# Mutating a nanobody against a DUF4398 domain protein

A helical surface rich in Asp, Glu and Arg poses an awkward chemical problem: a binder must displace water from charged groups and offer enough in return. That was the problem for this nanobody (VHH) against a DUF4398 domain-containing protein from Halorientalis persicus.

Target sequence: MVGVAGCSGDVSQEDDIQDSDGDGVIDSEDYAPSDPEVQKKSDVQSGGGSSSQEVNTPTEADTPTEVDTPTEKPNNTQLAEQAAAAYEKGLNDSNSADETGDRAVNFFESDDYIAAAEQYEEAADVAMNAKNHFSSAADFADETSNKQGAVNLAEEASRRSELASQIASESAKWSRDAKKYGENSDEVDEHRQRVEDLQTRAENYDIGTLNEFKIALGIT

Starting nanobody: QVQLVESGGGLVQAGGTLKLSCAASGSDRPFYEMAWYRQAPGKQRELVASITIFGSTKYADSVKGRFTISKDNAENTLYLRMNSLKPEDTAVYYCKAALGKHGVLENYWGQGTQVTVSS

In silico complex, binder last:
């Protein structure tokens, strides 16, 4: 189980959906609820987890040794391989978030709203991990020459994963409020509307396959 | 693989009733949304009714009060009961089911069933 326990069942932050929160999230009218829970403790763990990929330049480029030997700098092939590796990690996390979301749905169907909420909170954290890996893939691709298509693919995947995280976080709130107020309550109806708005926004972005990304990078 | 098979279409007089069925198979994953769409000749396919896993329903304005969507989770079957049918309801009716994929829904479609409402 991932570390989603930082998000308590008390989500009475009455201002979480307002435009002026400044977290880069737009209220439900503007595509995204203002939900600070997307910055859960597991985001910190995800940041640490991607460190094995940063500066994977097997080089002494910062130590220019004046010999006729070339300075070891990452070439386009190495950068493309790093981009593809990061993209694959994003796909793995995005698929894991789907599996976790399926478990949440099954719990919800069984009226186990608390278990559903816990699984949705985990799915939100895993989707944010996917977003971060796709962002890293875009960064590596951007260091390759003339690979703007690969950068765009990775950025689309990152944006969709961020929205997927917000959808899962709102679905967790939906599940907890279904427990507290009932599935047909006005409180649940508000969460449903926000989820639908976020899903509409997410449909504007795609997560391509690893092969499509490799083709855009010029590798196979 | 997900397969959706519609049935229950046919010819009916205006004012009549039909019940469409859509049997879903080929997935152990839960469907996040199921829906009925229709397409009349020369028209774009349009939503008729949808139901989410959370029980939320939506209806096109043109069918509200006349059509009822429902789902039998045990039989994995989607229904559309159509009352007070009008000639304007004549169309091919399609079942849609959606699995969750990367935060949004991946759609699967049935082959369609013809509904013809004669005046």
């Amino acid at each position: 189980m991932v570390g989603v326990a930082g998000c308590s069942g008390d989500v009475s932050q009455e201002d979480d959906i307002q435009d002026s929160d400044g977290d880069g999230v737009i209220d439900s009218e503007d595509y995204a609820p203002s939900d600070p829970e997307v910055q859960k403790k597991s985001d910190v763990q995800s940041g640490g987890g991607s460190s094995s990929q940063e500066v994977n330049t097997p080089t002494e480029a910062d130590t220019p040794t004046e010999v006729d030997t070339p300075t070891e700098k990452p070439n386009n092939t190495q950068l493309a391989e790093q981009a593809a590796a990061a993209y694959e990690k994003g796909l793995n996390d995005s698929n894991s978030a789907d599996e976790t979301g399926d478990r949440a749905v099954n719990f919800f169907e069984s009226d186990d709203y608390i278990a559903a909420a816990e699984q949705y909170e985990e799915a939100a954290d895993v989707a944010m991990n996917a977003k971060n890996h796709f962002s890293s893939a875009a960064d590596f691709a951007d260091e390759t020459s003339n690979k703007q298509g690969a950068v765009n693919l990775a950025e689309e995947a990152s944006r969709r994963s961020e929205l997927a995280s917000q959808i899962a976080s709102e679905s967790a709130k939906w599940s907890r409020d279904a427990k507290k107020y009932g599935e047909n309550s006005d409180e649940v109806d508000e969460h449903r509307q926000r989820v639908e708005d976020l899903q509409t926004r997410a449909e504007n972005y795609d997560i391509g396959t690893l092969n499509e990304f490799k083709i855009a990078l010029g590798i196979t | 693989q997900v397969q959706l098979v519609e049935s229950g279409g046919g010819l009916v007089q205006a004012g009549g009733t039909l019940k469409l069925s859509c049997a879903a198979s080929g997935s152990d994953r839960p469907f996040y949304e199921m829906a009925w769409y229709r397409q009349a000749p020369g028209k774009q396919r349009e939503l008729v009714a949808s139901i989410t896993i959370f029980g939320s329903t939506k209806y096109a304005d043109s069918v509200k009060g006349r059509f009822t969507i429902s789902k039998d989770n045990a039989e994995n079957t989607l229904y559309l009961r159509m009352n007070s049918l009008k000639p304007e309801d004549t169309a091919v009716y399609y079942c849609k089911a959606a699995l969750g994929k990367h935060g949004v829904l991946e759609n699967y479609w049935g082959q369609g069933t013809q509904v013809t409402v004669s005046s």

Every structure and outcome here is a prediction, not a laboratory measurement. Numbering runs sequentially along each chain, without an antibody scheme. Each step mutated the working design, meaning the best nanobody so far, and was compared with it.

## 1. F to M at position 54

Changing F to M at position 54, in CDR2, improved the modelled interface and gave a new working design. The starting nanobody had no reliable placement, whereas M54 lay against the target's V4, F108 and W174. Flexible methionine plausibly suited these hydrophobic neighbors.

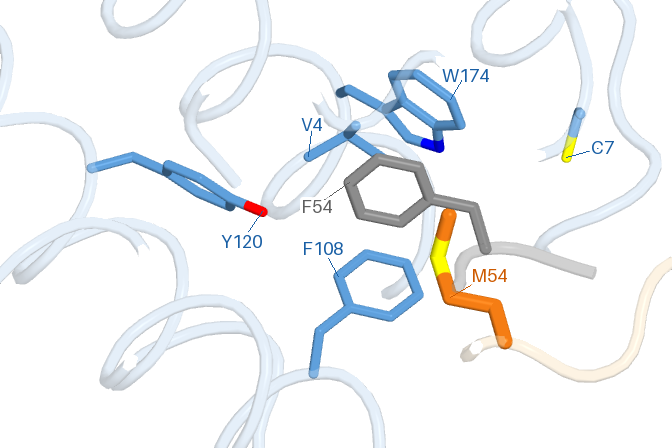
F to M at position 54, with the old side chain gray, the new one orange, and target residues including V4, F108 and W174 blue. Dashes in these pictures mark polar contacts in a single prediction; the text goes by what most predictions agree on, which may be fewer bonds.

## 2. G to F at position 100

G to F at position 100, in CDR3, was computed to be favorable and was kept. Glycine had only grazed target D98. In a different pose, the ring rested against target D98, G101 and V105, probably exploiting the open helix surface that a glycine like G101 leaves.

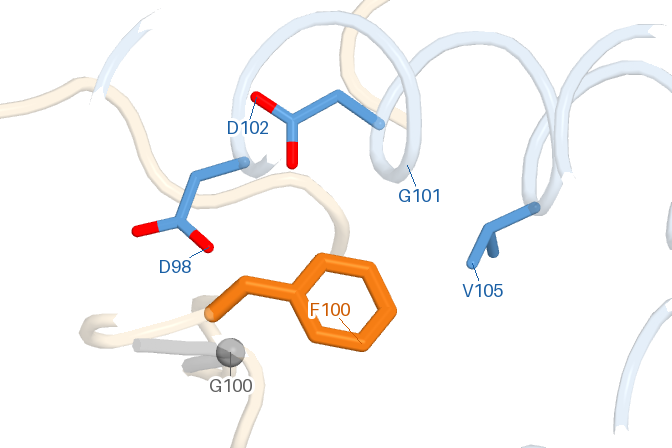
G to F at position 100, with target D98, G101, D102 and V105.

## 3. K to Q at position 101

With K to Q at position 101, in CDR3, the modelled interface deteriorated sharply, so lysine stayed. The pose changed, but both residues made a backbone hydrogen bond to target R160, leaving the loss unexplained.

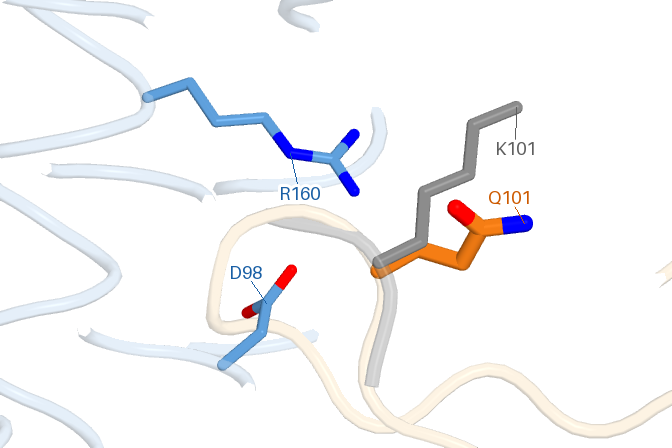
K to Q at position 101, with target D98 and R160.

## 4. P to W at position 30, M to Q at position 54

P to W at position 30 (CDR1) with M to Q at position 54 was computed to be unfavorable and was dropped. Neither residue at 30 touched the target consistently. M54 had by now settled against target R103 and N106, while Q54, in another pose, only brushed N106. Lost packing may have contributed, though the mutations were not separated.

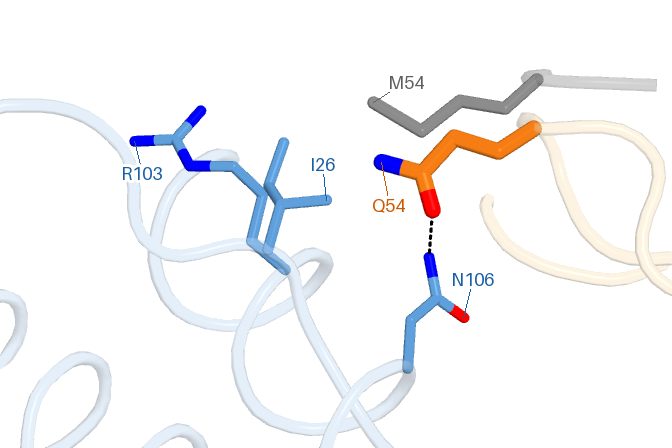
M to Q at position 54, with target R103 and N106.

## 5. P to K at position 30, V to H at position 104

The combination of P to K at position 30 and V to H at position 104 (CDR3) was computed to be strongly unfavorable and was discarded. Binder V104 had leaned on target R160, but the variant could not be placed reliably. Losing either that nonpolar contact or proline's rigidity could have been responsible.

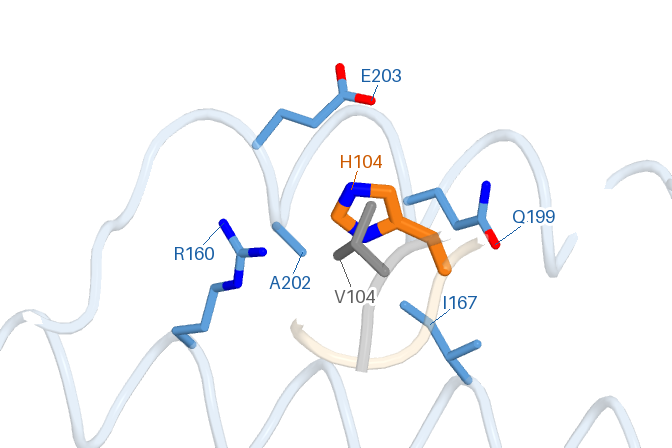
V to H at position 104, overlaid on the earlier design's pose, with target R160, Q199 and A202.

## 6. Y to A at position 32

After Y to A at position 32, in CDR1, the modelled interface improved, and alanine joined the working design. It touched target D102 and V105 just as tyrosine had, but in a different pose. A methyl group apparently sufficed here, and may have let the loops seat better.

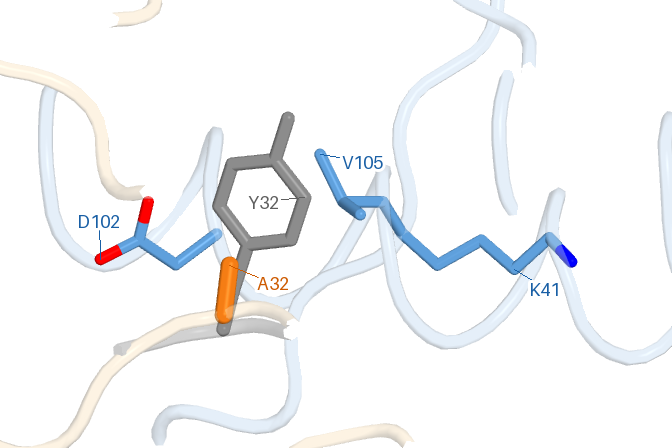
Y to A at position 32, with the old binder overlaid on the new pose, beside target D102 and V105.

## 7. M to Y at position 54, K to Q at position 101

M to Y at position 54 plus K to Q at position 101 left the modelled interface essentially unchanged, and neither was kept. Methionine had contacted target N106, and tyrosine also reached R103. Q101 retained the backbone bond to target R160, and binder L105 gained one to target Q199. Either tyrosine offset a cost of glutamine, or that cost had faded since step 3.

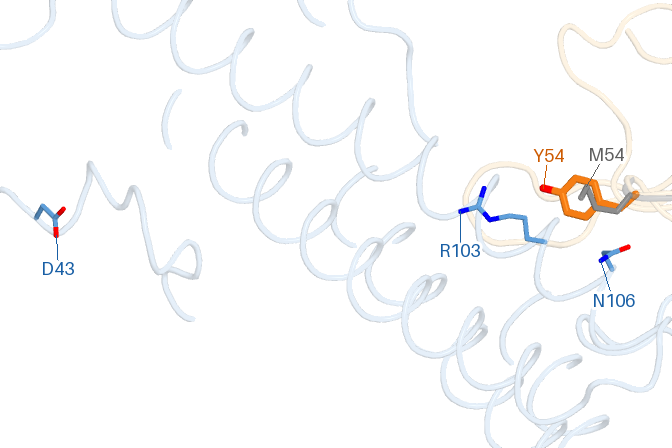
M to Y at position 54, with target R103 and N106.

## 8. M to Y at position 54, E to L at position 106

Pairing M to Y at position 54 with E to L at position 106 (CDR3) improved the modelled interface, and both were carried forward. Y54 again spanned target R103 and N106, whose flat side-chain groups can suit a ring. Binder L106 skimmed target E203, where glutamate had made no lasting contact.

As the pose shifted, binder S56 gained a hydrogen bond to target N106 and binder K58 a salt bridge to target E183, while binder A32 left target V105. Neither mutation was tested alone.

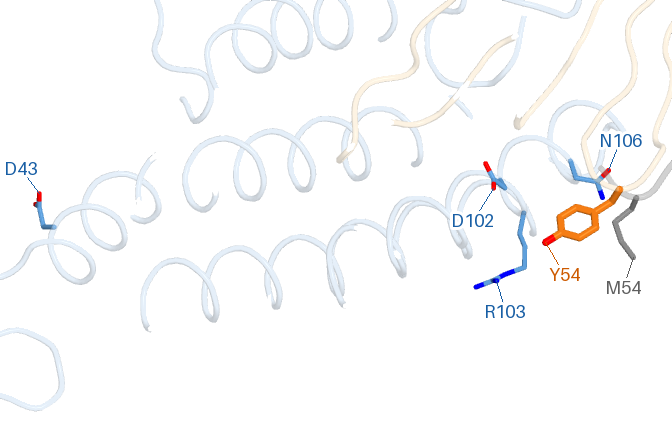
M to Y at position 54, with target D102, R103 and N106.

## 9. E to I at position 33

E to I at position 33, in CDR1, made the modelled interface deteriorate and was rejected. Isoleucine removed a like-charge pairing with target E109 and added contact with target V105, which looked attractive. But the nanobody moved, and its Y54, S56 and K58 lost their respective links to target R103, N106 and E183, perhaps outweighing the gains.

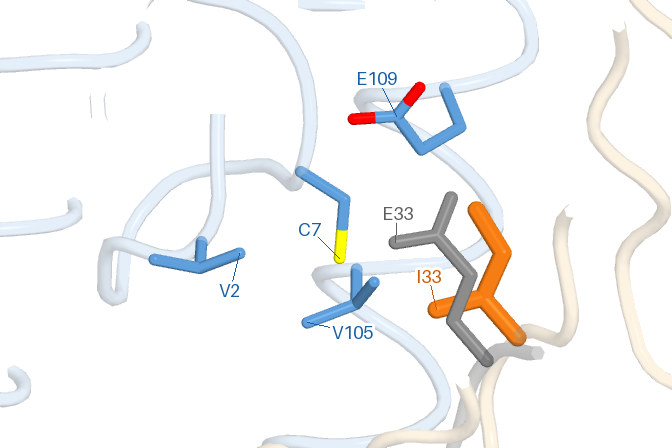
E to I at position 33, with target V105 and E109.

## 10. E to I at position 33, N to E at position 107

E to I at position 33 with N to E at position 107 (CDR3) was computed to be unfavorable, so the working design stood. I33 touched target V4, V105 and E109, and E107 reached target V4, which asparagine had not. Framework Y37 and L47 met target A5, but binder F100 lost target V4 and binder V104 lost target R160. The new contacts seemingly came at CDR3's expense.

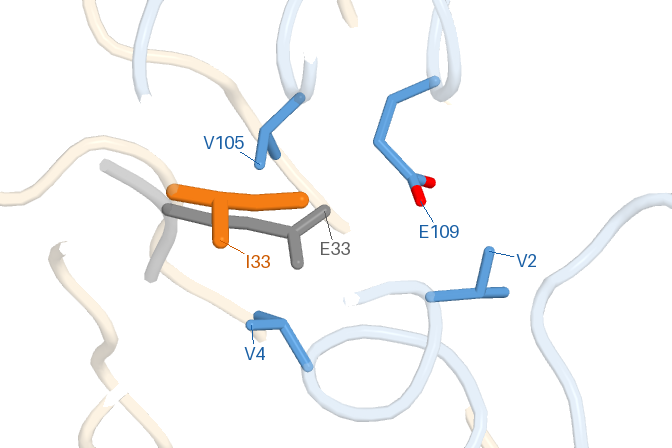
E to I at position 33, with target V4, V105 and E109.

## 11. I to L at position 53, L to Q at position 99

With I to L at position 53 (CDR2) and L to Q at position 99 (CDR3), the modelled interface improved, and both entered the working design. I53 had scarcely reached target D102, whereas L53 nestled against target R103 and N106. Q99 made slight contact with target D102, where leucine had made no consistent contact.

Binder Y54 gained a backbone bond to target N106 and binder A32 regained target V105, though the S56 and K58 links from step 8 disappeared. Leucine's different branching may have fitted better, but the credit belongs to the pair.

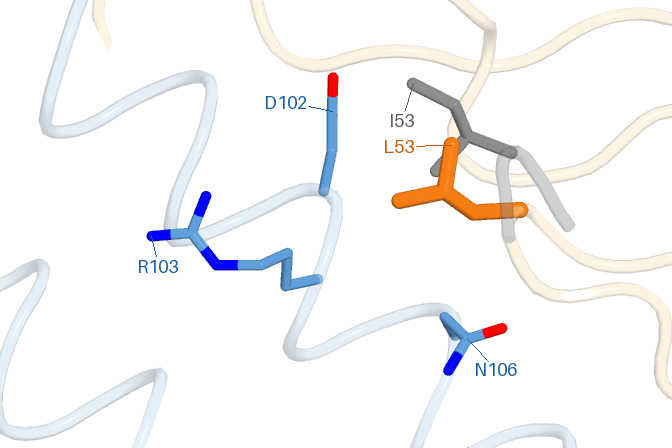
I to L at position 53, with target D102, R103 and N106.

## 12. V to L at position 104

V to L at position 104 was computed to be roughly neutral, and valine stayed. Leucine kept the contact with target Q199 and added R160, while binder E33 slipped off target C7. The extra reach brought no evident benefit.

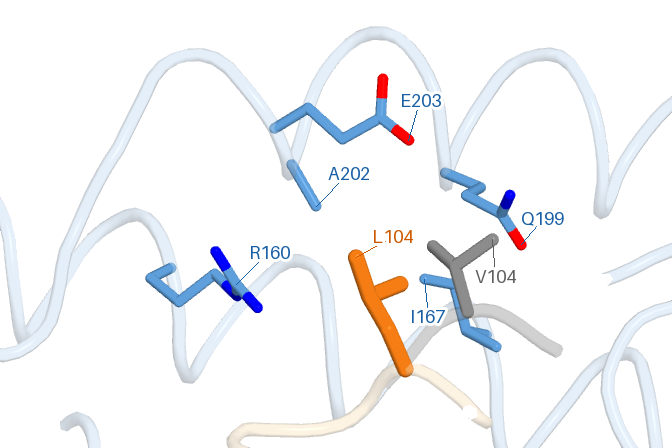
V to L at position 104, with target R160 and Q199.

## 13. A to L at position 32

When A to L at position 32 was tried, the modelled interface deteriorated severely, and alanine was retained. Leucine still touched target D102 and V105, but binder T52 lost its packing with target N106, and binder L53 lost both R103 and N106. The added bulk probably levered CDR2 out of place.

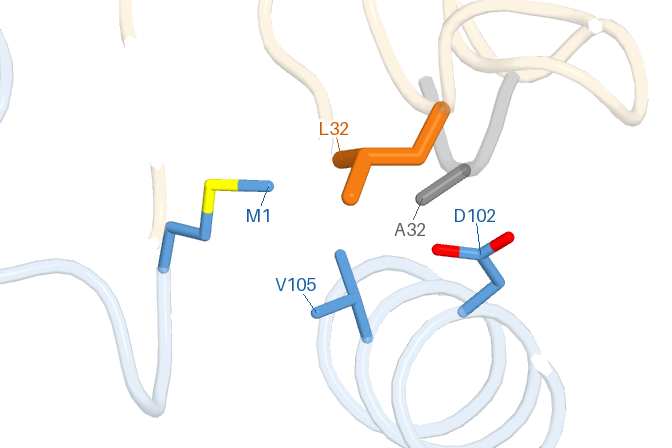
A to L at position 32, with target D102 and V105.

## 14. Y to H at position 108

Y to H at position 108, in CDR3, made little difference to the modelled interface and was not adopted. Neither ring held a contact with the target, although a shift in pose separated binder E33 from target C7.

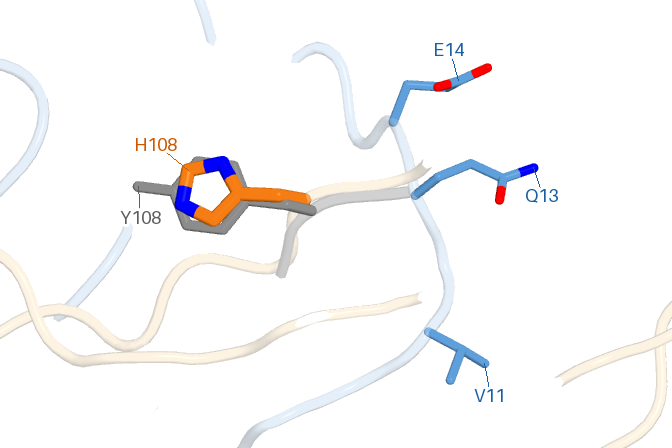
Y to H at position 108, with target V11, Q13 and E14.

## 15. A to Q at position 32

A to Q at position 32 was computed to be highly unfavorable and was dropped. Glutamine kept alanine's neighbors, target D102 and V105, but binder R29 lost its salt bridge to D102, and binder L53 slid from target R103 and N106 to D102. Since polar glutamine fared like leucine, crowding seemed the likelier cause than polarity.

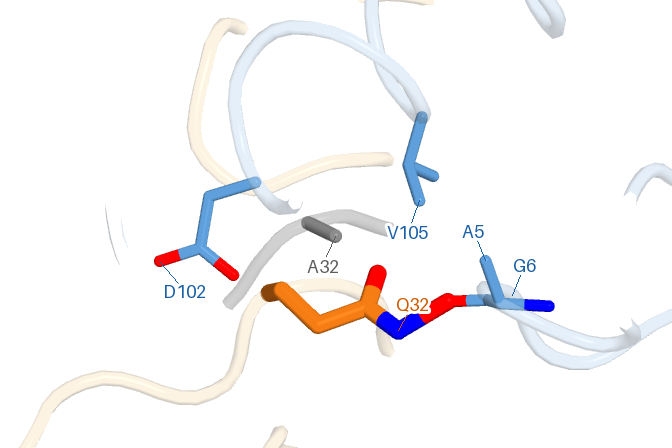
A to Q at position 32, with target D102 and V105.

## 16. E to S at position 33, N to E at position 107

E to S at position 33 with N to E at position 107 left the modelled interface about level, so neither was kept. Serine turned the like-charge pairing with target E109 into a hydrogen bond, but binder K58 lost its salt bridge to E109, possibly an even trade. Both residues at 107 only grazed target C7.

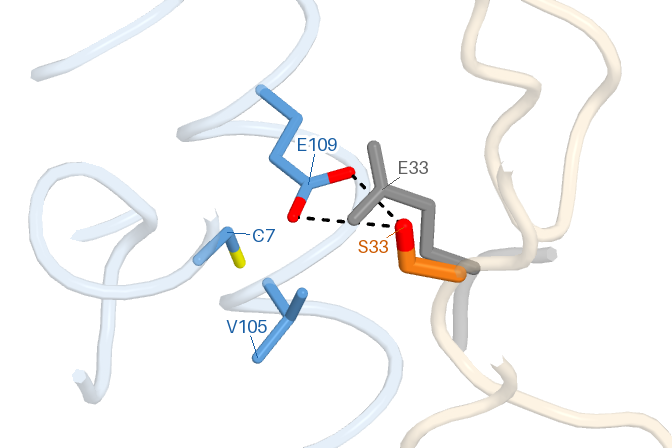
E to S at position 33, with target C7, V105 and E109.

## 17. A to Y at position 32

Reverting A to Y at position 32 made the modelled interface deteriorate, and alanine remained. Tyrosine touched the same target D102 and V105, but binder L53 again left target R103 and N106, and binder Y54 lost its backbone bond to N106. The cost was smaller than with leucine or glutamine, so size alone did not set the penalty.

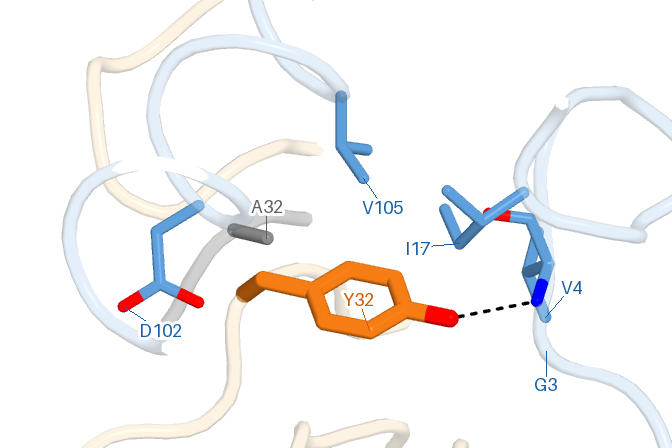
A to Y at position 32, with target D102 and V105.

## What this target wants from a binder

The best design overall came from step 11 and carried A32, L53, Y54, Q99, F100 and L106. Its modelled interface was confidently placed and greatly improved over the start.

Final nanobody: QVQLVESGGGLVQAGGTLKLSCAASGSDRPFAEMAWYRQAPGKQRELVASITLYGSTKYADSVKGRFTISKDNAENTLYLRMNSLKPEDTAVYYCKAAQFKHGVLLNYWGQGTQVTVSS

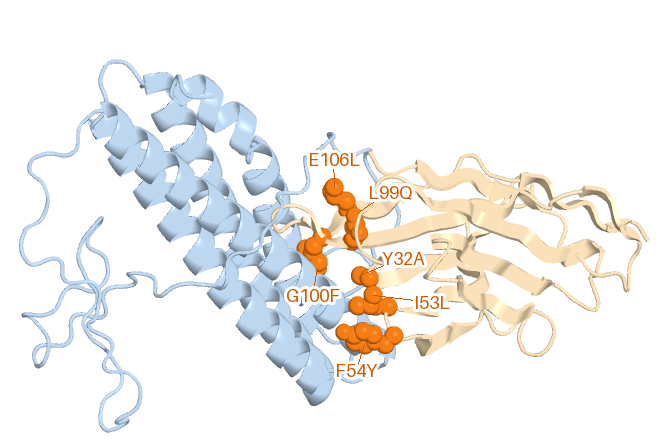
The final complex, with the target pale blue, the binder pale orange and the side chains that differ from the start as orange spheres.

The predictions favor covering the target helix from D98 to S110 with all three CDRs. In CDR3, they favor an aromatic ring at 100, where phenylalanine contacted target V4, D98, G101, D102, V105 and Y120. The backbone of binder residues 101 to 103 added hydrogen bonds to target D98 and R160. Lysine was the safer choice at 101, and either valine or leucine served at 104.

In CDR2, they favor leucine at 53 and tyrosine at 54 against target R103 and N106, though each arrived alongside another mutation. Binder T52 and S56 hydrogen-bonded to target N106 and S110, respectively. Positive side chains met the acidic groups, with binder R29 at target D102 and binder K58 at target E109 and D111.

In CDR1, the predictions favor a small residue at 32, where every larger replacement for alanine displaced binder L53. They also argue against isoleucine at 33, even though it removed a like-charge pairing. Above all, they favor avoiding local gains that pull neighboring loops off their contacts.